The starting design was a 68-residue minibinder whose two helices lay against a response regulatory domain-containing protein from Flavobacteriaceae. Every structure and binding outcome here was computed, and nothing was measured.

Target sequence: MALLRTVIIDDDDIVTFLQKKQVTKSGLDTEPLVFHDGQEALDFIGNNTSNDMDYLLMLDINMPNMSGWEFLNLLKDIPGNEKCHVVMVTSSIDRKDKRQAANDSHVVDFIEKPVSARNCIKLKGIETLSKYFSED

Starting binder: SEKERELRELAGDKANMIDLFGELAGIIERRAARAPTDAVRDLARRLRAKKAELVEIYIQRMEEVAAQ

Co-folded model of the target and the binder:
């Protein structure tokens, strides 16, 4: 049985602080990881391919240096990428971004910032993630 | 009604966000008391700006729901 570790990937340290609090208060994850740089997150995933851990990536679309879309493309070539589930997070909803997210096999949901506790609670119930949040 | 429920949910989300900003402000105040550096002052400035931005987003969403 694999554990699910939430990984927050966003260059804004105020945003990541708020998201970490929402993730913990909602019960989504008690120890979420935070990366402010997309490449650092990719390096972490590639170096942590244990069979006992899957990842829920809360991925900001609009990061400097590496957009969330570039991150997704690079992720496809990383060992262990099949263990990753991605939630795209954005400051404004764009029809093109929604369409692109719907066509990516890693992406399980799309959330408009700011991420709320209600958003995090709902994530626990979506079909692709519900197995990690058994009632017990 | 559905509109009233949606407004209540948004108001709750806004209140929770404001509470989290209060927690962060307390942390920054403690750091500033020990070492009032330019970095700490910049963080406080960014915190106030981000709070205003996010509160405005919730207000705008509630106005949009009310106008439906």
């Amino acid at each position: 049985m694999a554990l699910l570790r939430t990984v927050i990937i966003d260059d804004d340290d105020i945003v990541t602080f708020l998201q970490k609090k929402q993730v913990t208060k909602s019960g989504l994850d008690t120890e979420p990881l935070v990366f402010h740089d997309g490449q650092e997150a990719l390096d972490f995933i590639g170096n942590n391919t244990s069979n006992d851990m899957d990842y829920l990536l809360m991925l900001d679309i609009n990061m400097p240096n590496m957009s969330g879309w570039e991150f997704l493309n690079l992720l496809k070539d990383i060992p262990g990428n099949e263990k990753c589930h991605v939630v795209m997070v954005t400051s404004s909803i764009d029809r093109k971004d929604k369409r692109q997210a719907a066509n990516d096999s890693h992406v399980v949901d799309f959330i408009e910032k700011p991420v709320s506790a209600r958003n995090c609670i709902k994530l626990k119930g979506i079909e692709t993630l519900s197995k990690y949040f058994s009632e017990d | 009604s559905e509109k009233e429920r949606e407004l209540r949910e948004l108001a709750g989300d806004k209140a929770n966000m404001i509470d989290l900003f209060g927690e962060l402000a307390g942390i920054i105040e403690r750091r500033a008391a020990r070492a009032p550096t330019d970095a700490v002052r910049d963080l406080a400035r960014r915190l106030r700006a981000k709070k205003a931005e996010l509160v405005e987003i919730y207000i705008q969403r509630m106005e949009e729901v009310a106008a439906q």

On the binder's first helix, Met17, Leu20 and Phe21 gathered around target Leu18, while Leu24 and Ile27 covered target Phe17. On the second, Leu47 met target Ile14, and Leu54 and Tyr58 rested against target Pro114. Salt bridges bordered this hydrophobic patch, with acidic side chains coming from the first helix and basic ones from the second. Each mutant was built on and compared with the working design, meaning the best sequence so far.

The mutant p.Leu47Arg/p.Ile57Val was predicted to weaken binding greatly. Binder Leu47 had packed against target Ile14, while Ile57 only grazed target Pro114. No reliable pose emerged. A charge beside the hydrophobic patch was a plausible cause, though neither replacement was tested alone.

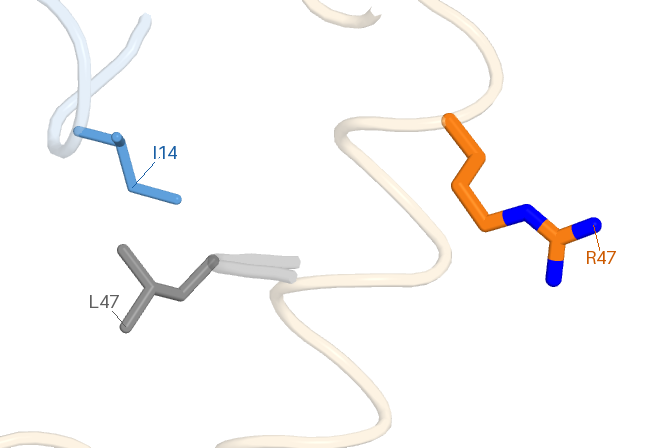
The p.Leu47Arg replacement near target Ile14, laid onto the earlier pose, with the old side chain gray, the new one orange and target residues blue. Here and below, any dashes link polar atoms that lie close in one sampled model; the discussion ignores those that don't recur across predictions.

For p.Met17Glu/p.Leu47His/p.Glu56Arg, the predicted effect was strongly negative. Binder Met17 had touched target Leu18 and Pro114, and Leu47 target Ile14, whereas Glu56 had no steady partner. The complex could not be modelled confidently, perhaps because burying polar groups against nonpolar ones strips away their water without compensation.

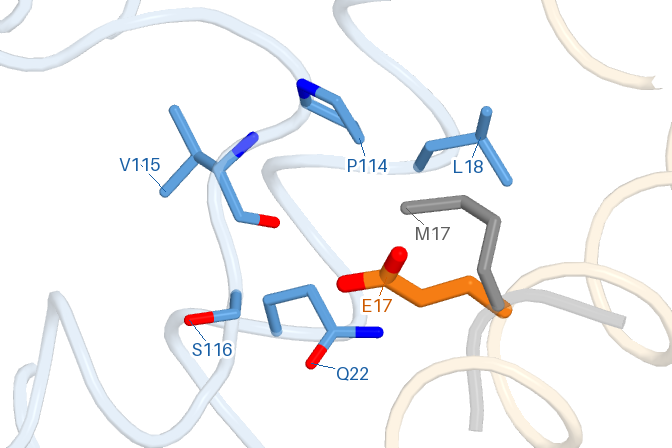
The p.Met17Glu replacement with target Leu18, Gln22 and Pro114.

The p.Arg46Leu/p.Lys50Tyr mutant was expected to be a much weaker binder. Binder Arg46 and Lys50 had paired with target Asp13 and Asp12, respectively, while both leaned on target Ile14. Neutral side chains cannot form those salt bridges, which may explain the lack of a dependable pose.

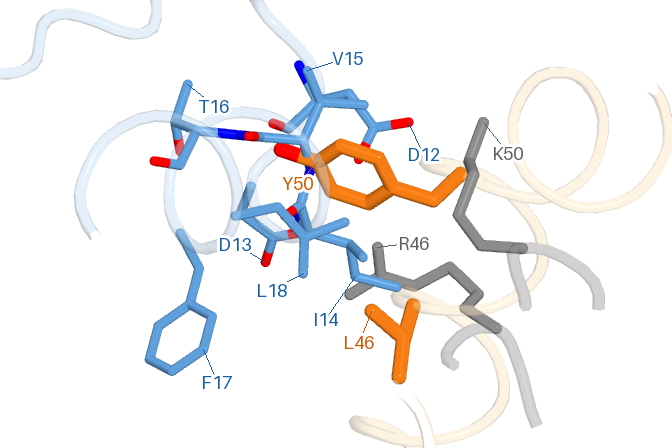
The p.Arg46Leu/p.Lys50Tyr pair overlaid on the earlier pose, near target Asp12, Asp13 and Ile14.

With p.Asn16Lys/p.Arg61His, binding was predicted to weaken sharply. Binder Asn16 had hydrogen-bonded to target Gln22, and Arg61 had reached both target Glu112 and the backbone of target Lys113. The new placement was uncertain, but histidine, shorter and mostly neutral, would probably struggle to do both of arginine's jobs.

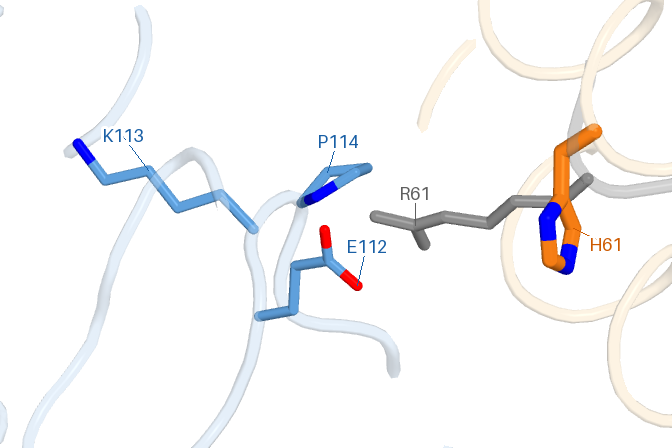
The p.Arg61His replacement on the earlier pose, beside target Glu112, Lys113 and Pro114.

The predicted effect of p.Phe21Trp/p.Glu23Trp was large and negative. Binder Phe21 had sat against target Leu18, and Glu23 had bridged to target Lys21 and Lys25. Without a trustworthy pose, crowding by the bulky rings and loss of the charge both remained possible explanations.

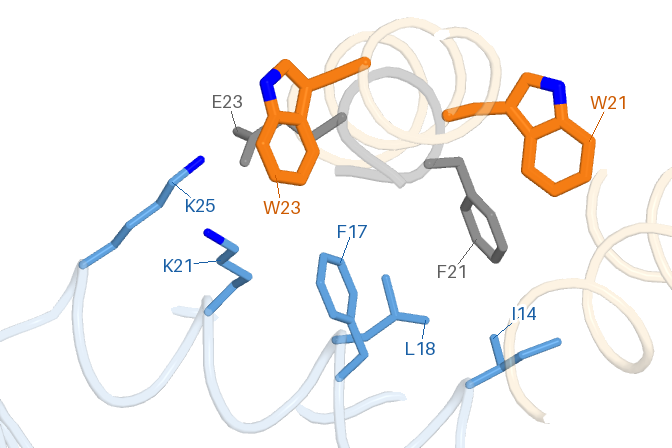
The p.Phe21Trp/p.Glu23Trp pair on the earlier pose, with target Leu18, Lys21 and Lys25.

The mutant p.Asp19Glu/p.Phe21Asn was expected to bind far more weakly. Binder Asp19 had no lasting target contact, so suspicion fell on trading Phe21's ring for a small polar amide next to target Leu18. No reliable complex was available to confirm this.

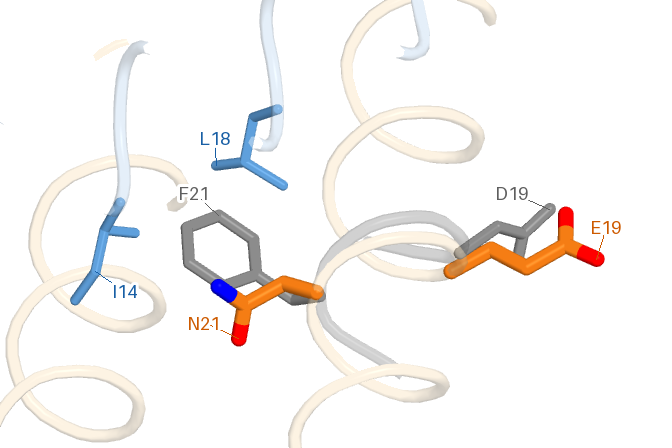
The p.Asp19Glu/p.Phe21Asn pair with target Ile14 and Leu18.

The p.Glu9Leu/p.Asp13Glu mutant was predicted to strengthen binding greatly and became the working design. Binder Leu9 gave up a salt bridge to target Arg118 but still lay against it. Binder Glu13 kept its own bridge and its contact with target Ser116, and now packed against the arginine too. Elsewhere, binder Glu6 gained a bridge to that arginine and Glu23 touched target Phe17, while some packing on target Gln22 and Glu112 disappeared. Arginine's hydrocarbon stem and charged tip may suit this mix of leucine and acids.

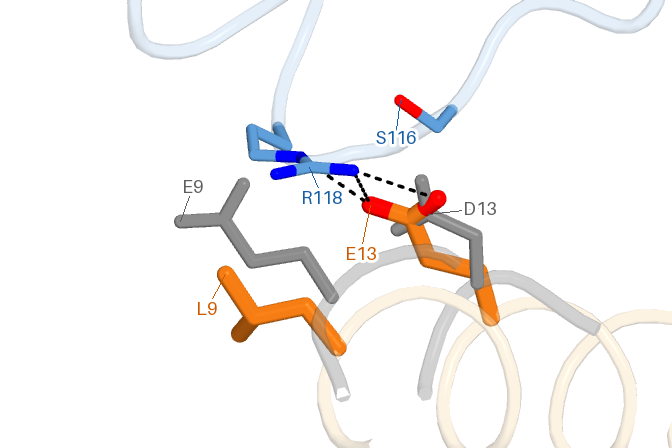
The p.Glu9Leu/p.Asp13Glu pair beside target Ser116 and Arg118.

For p.Glu23Thr/p.Lys50Met, the prediction was much weaker binding. Binder Glu23 had paired with target Lys21, and Lys50 with target Asp12. Methionine could mimic lysine's stem against target Ile14, but both charges were gone, a likely reason that no convincing pose appeared.

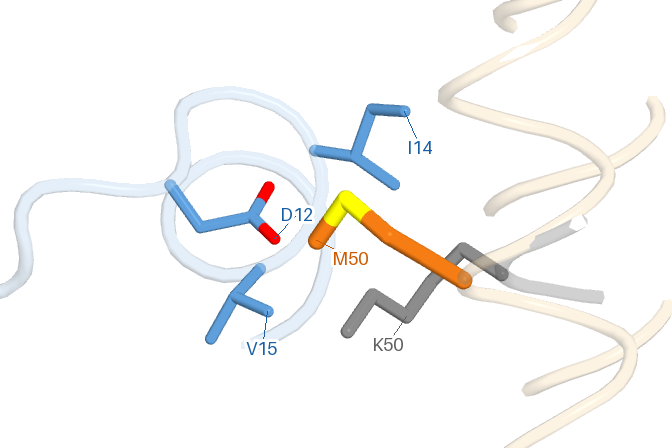
The p.Lys50Met replacement on the earlier pose, near target Asp12, Ile14 and Val15.

The predicted effect of p.Glu29Arg/p.Leu54Val was positive, and both replacements were carried forward. Binder position 29 had no steady target contact in either form, and Val54 met target Pro114 as leucine had. Binder Phe21 lost a contact with target Ile14, and Arg61 its bridge to target Glu112, so the contacts did not explain the gain.

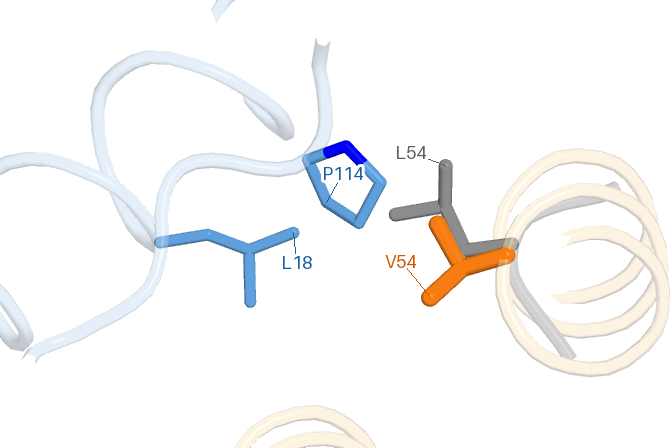
The p.Leu54Val replacement with target Leu18 and Pro114.

The mutant p.Leu10Asp/p.Leu24Met was expected to be a far weaker binder. Binder position 10 lost its faint touch on target Arg118, and the bridge from binder Glu6 to that arginine vanished. Binder Met24 kept target Phe17 but let go of target Ile14. Either disturbance could have contributed.

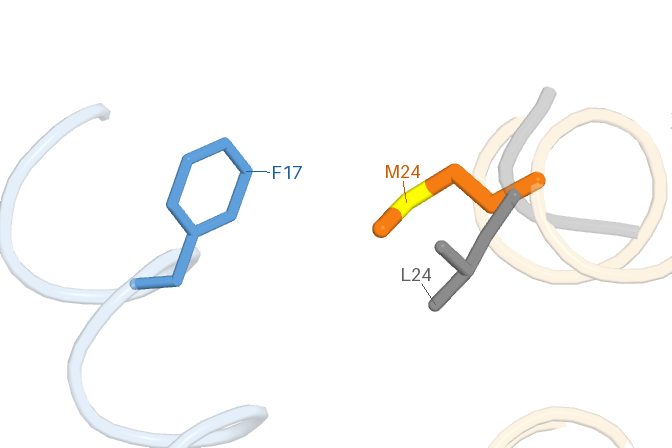
The p.Leu24Met replacement near target Phe17, with the old binder laid onto the new pose.

With p.Leu10Phe/p.Glu23Asp/p.Leu47Pro, the predicted effect was heavily negative. No pose could be trusted. Proline in place of binder Leu47 probably disrupted the second helix opposite target Ile14, although the shorter acid facing target Lys21 or the added ring near target Arg118 might also have mattered.

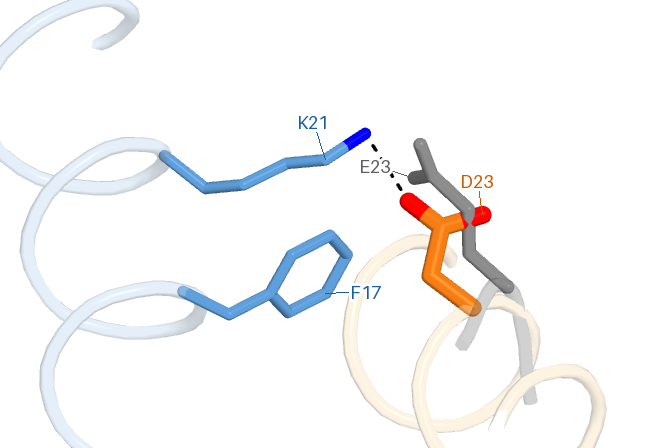
The p.Glu23Asp replacement beside target Phe17 and Lys21.

The p.Glu13Asp/p.Leu47Ser/p.Val54Tyr mutant was predicted to strengthen binding and took over as the working design. Binder Tyr54 spanned target Leu18 and Pro114, where valine had reached only the proline. Binder Asp13 preserved glutamate's contacts, and Ser47 merely brushed target Ile14. Binder Asn16, Met17 and Leu20 gained packing on target Lys25, Leu18 and Gln22, respectively, while Arg46 lost a bridge to target Asp12. The broader packing may have outweighed the losses, and leucine at binder position 47 was evidently dispensable in this setting.

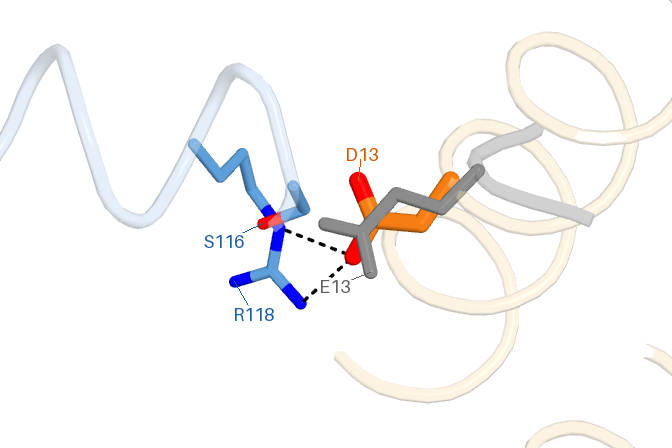
The p.Glu13Asp replacement with target Ser116 and Arg118.

For p.Ala33Glu/p.Lys51Phe, the predicted effect was about neutral, and the working design stayed. Neither binder position engaged the target steadily before or after, consistent with such large chemical changes making little difference.

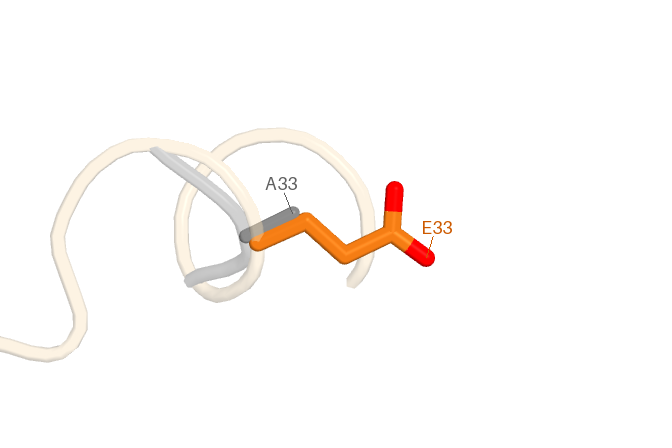
The p.Ala33Glu replacement, with no target residue near enough to draw.

The mutant p.Asp13Thr/p.Asn16Ser/p.Leu24Met was expected to be a weaker binder. Binder Thr13 lost the bridge to target Arg118 and only skimmed target Ser116, while Ser16 lost the hydrogen bonds to target Gln22 and Lys25. Binder Met24 added target Leu18 to its partners and Lys50 reached target Val15, but this packing apparently could not repay the polar losses.

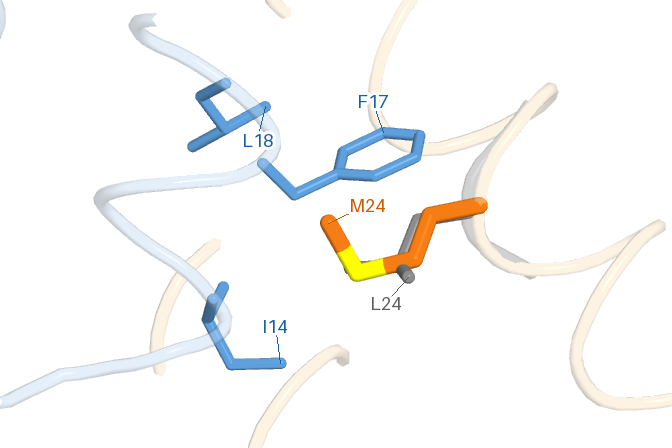
The p.Leu24Met replacement among target Ile14, Phe17 and Leu18.

Binding was predicted to weaken greatly with p.Asn16Asp/p.Met62Ile. Binder Asp16 exchanged asparagine's hydrogen bonds for a salt bridge to target Lys25, and position 62 remained without a steady partner. The pose shifted, costing binder Glu6 its bridge and Asp13 its packing on target Arg118, and Met17 its contact with target Leu18. An attractive local charge pair seemed to come at the expense of the wider fit.

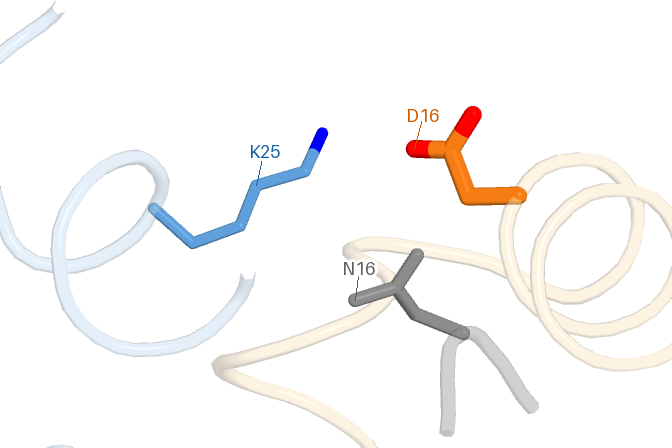
The p.Asn16Asp replacement beside target Lys25, with the old binder laid onto the new pose.

The p.Gly12Gln/p.Glu63Arg mutant left predicted binding essentially unchanged and was not kept. Neither position had a steady target partner in either form. Binder Asp13 lost packing on target Arg118, and Asn16 lost its hydrogen bond to target Gln22 and packing on target Lys25, suggesting some slack in those contacts.

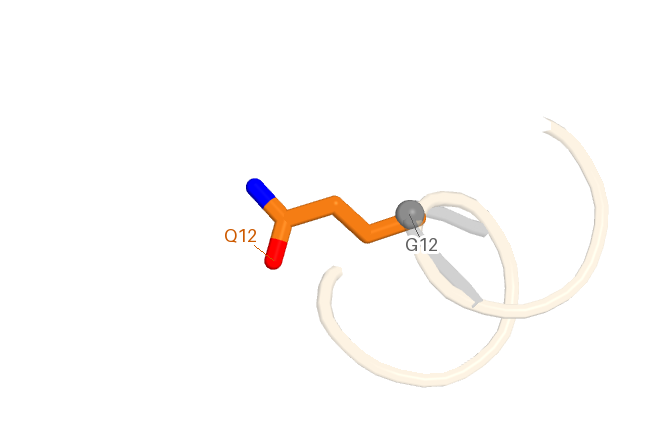
The p.Gly12Gln replacement, with no target residue within drawing range.

The predicted effect of p.Asp13Val/p.Leu43Ser was strongly negative. Binder Asp13 had paired with target Arg118, and Leu43 had helped cover target Ile14. Removing a charge from one helix and a hydrophobic contact from the other may be why no reliable pose remained.

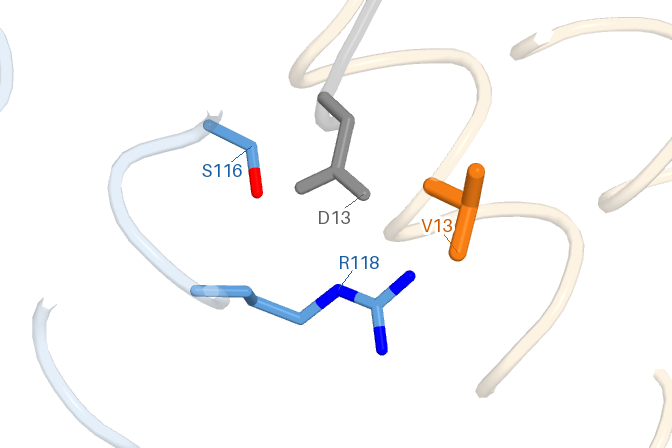
The p.Asp13Val replacement on the earlier pose, near target Ser116 and Arg118.

The mutant p.Asn16Ile/p.Leu43Trp was expected to bind much more weakly. Isoleucine's side chain could not supply binder Asn16's hydrogen bonds to target Gln22 and Lys25, and tryptophan may have been too large beside target Ile14. The uncertain pose left the cause open.

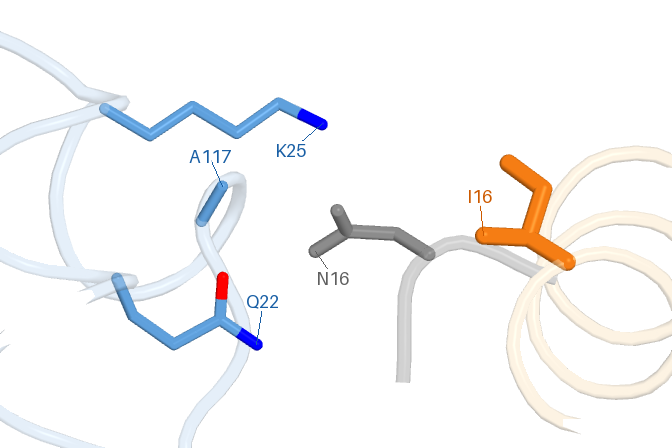
The p.Asn16Ile replacement on the earlier pose, with target Gln22, Lys25 and Ala117.

The best design overall carried p.Glu9Leu/p.Glu29Arg/p.Leu47Ser/p.Leu54Tyr relative to the start, and was predicted to bind far more strongly than it.

Final binder: SEKERELRLLAGDKANMIDLFGELAGIIRRRAARAPTDAVRDLARRSRAKKAEYVEIYIQRMEEVAAQ

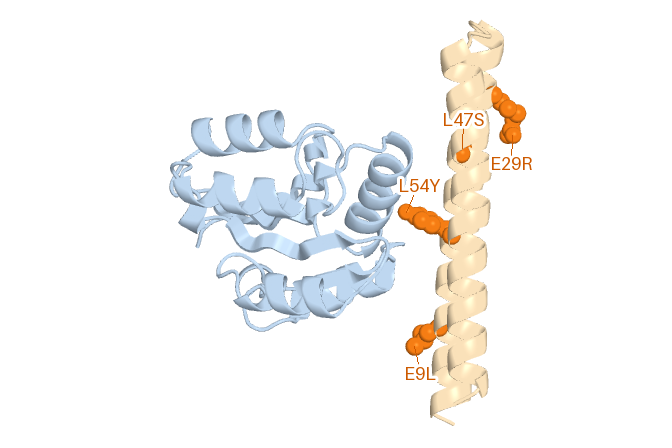
The final complex, with the target pale blue, the binder pale orange and side chains that differ from the start as orange spheres.

For this target, the predictions favored a hydrophobic center: binder Met17, Leu20 and Phe21 around target Leu18, Leu24 and Ile27 over target Phe17, and Leu43 against target Ile14. Binder Tyr54, Ile57 and Tyr58 covered target Pro114, with Tyr54 also reaching target Leu18.

Around the rim, they favored matched polar chemistry. Target Arg118 was best served by binder Glu6, Leu9 and either acid at position 13. Binder Asn16 offered a neutral amide to target Gln22 and Lys25, and Glu23 an acid to target Lys21. Long basic side chains at binder positions 46, 50 and 61 met target Asp13, Asp12 and Glu112, respectively.

Because replacements always came in groups, individual lessons remained inferences. Still, the predictions disfavored removing the charges at binder positions 13, 23, 46, 50 and 61, replacing Asn16, making positions 17 or 21 polar, and putting tryptophan into the patch. Binder position 47 accepted small serine, whereas mutants carrying arginine, histidine or proline there all fared much worse.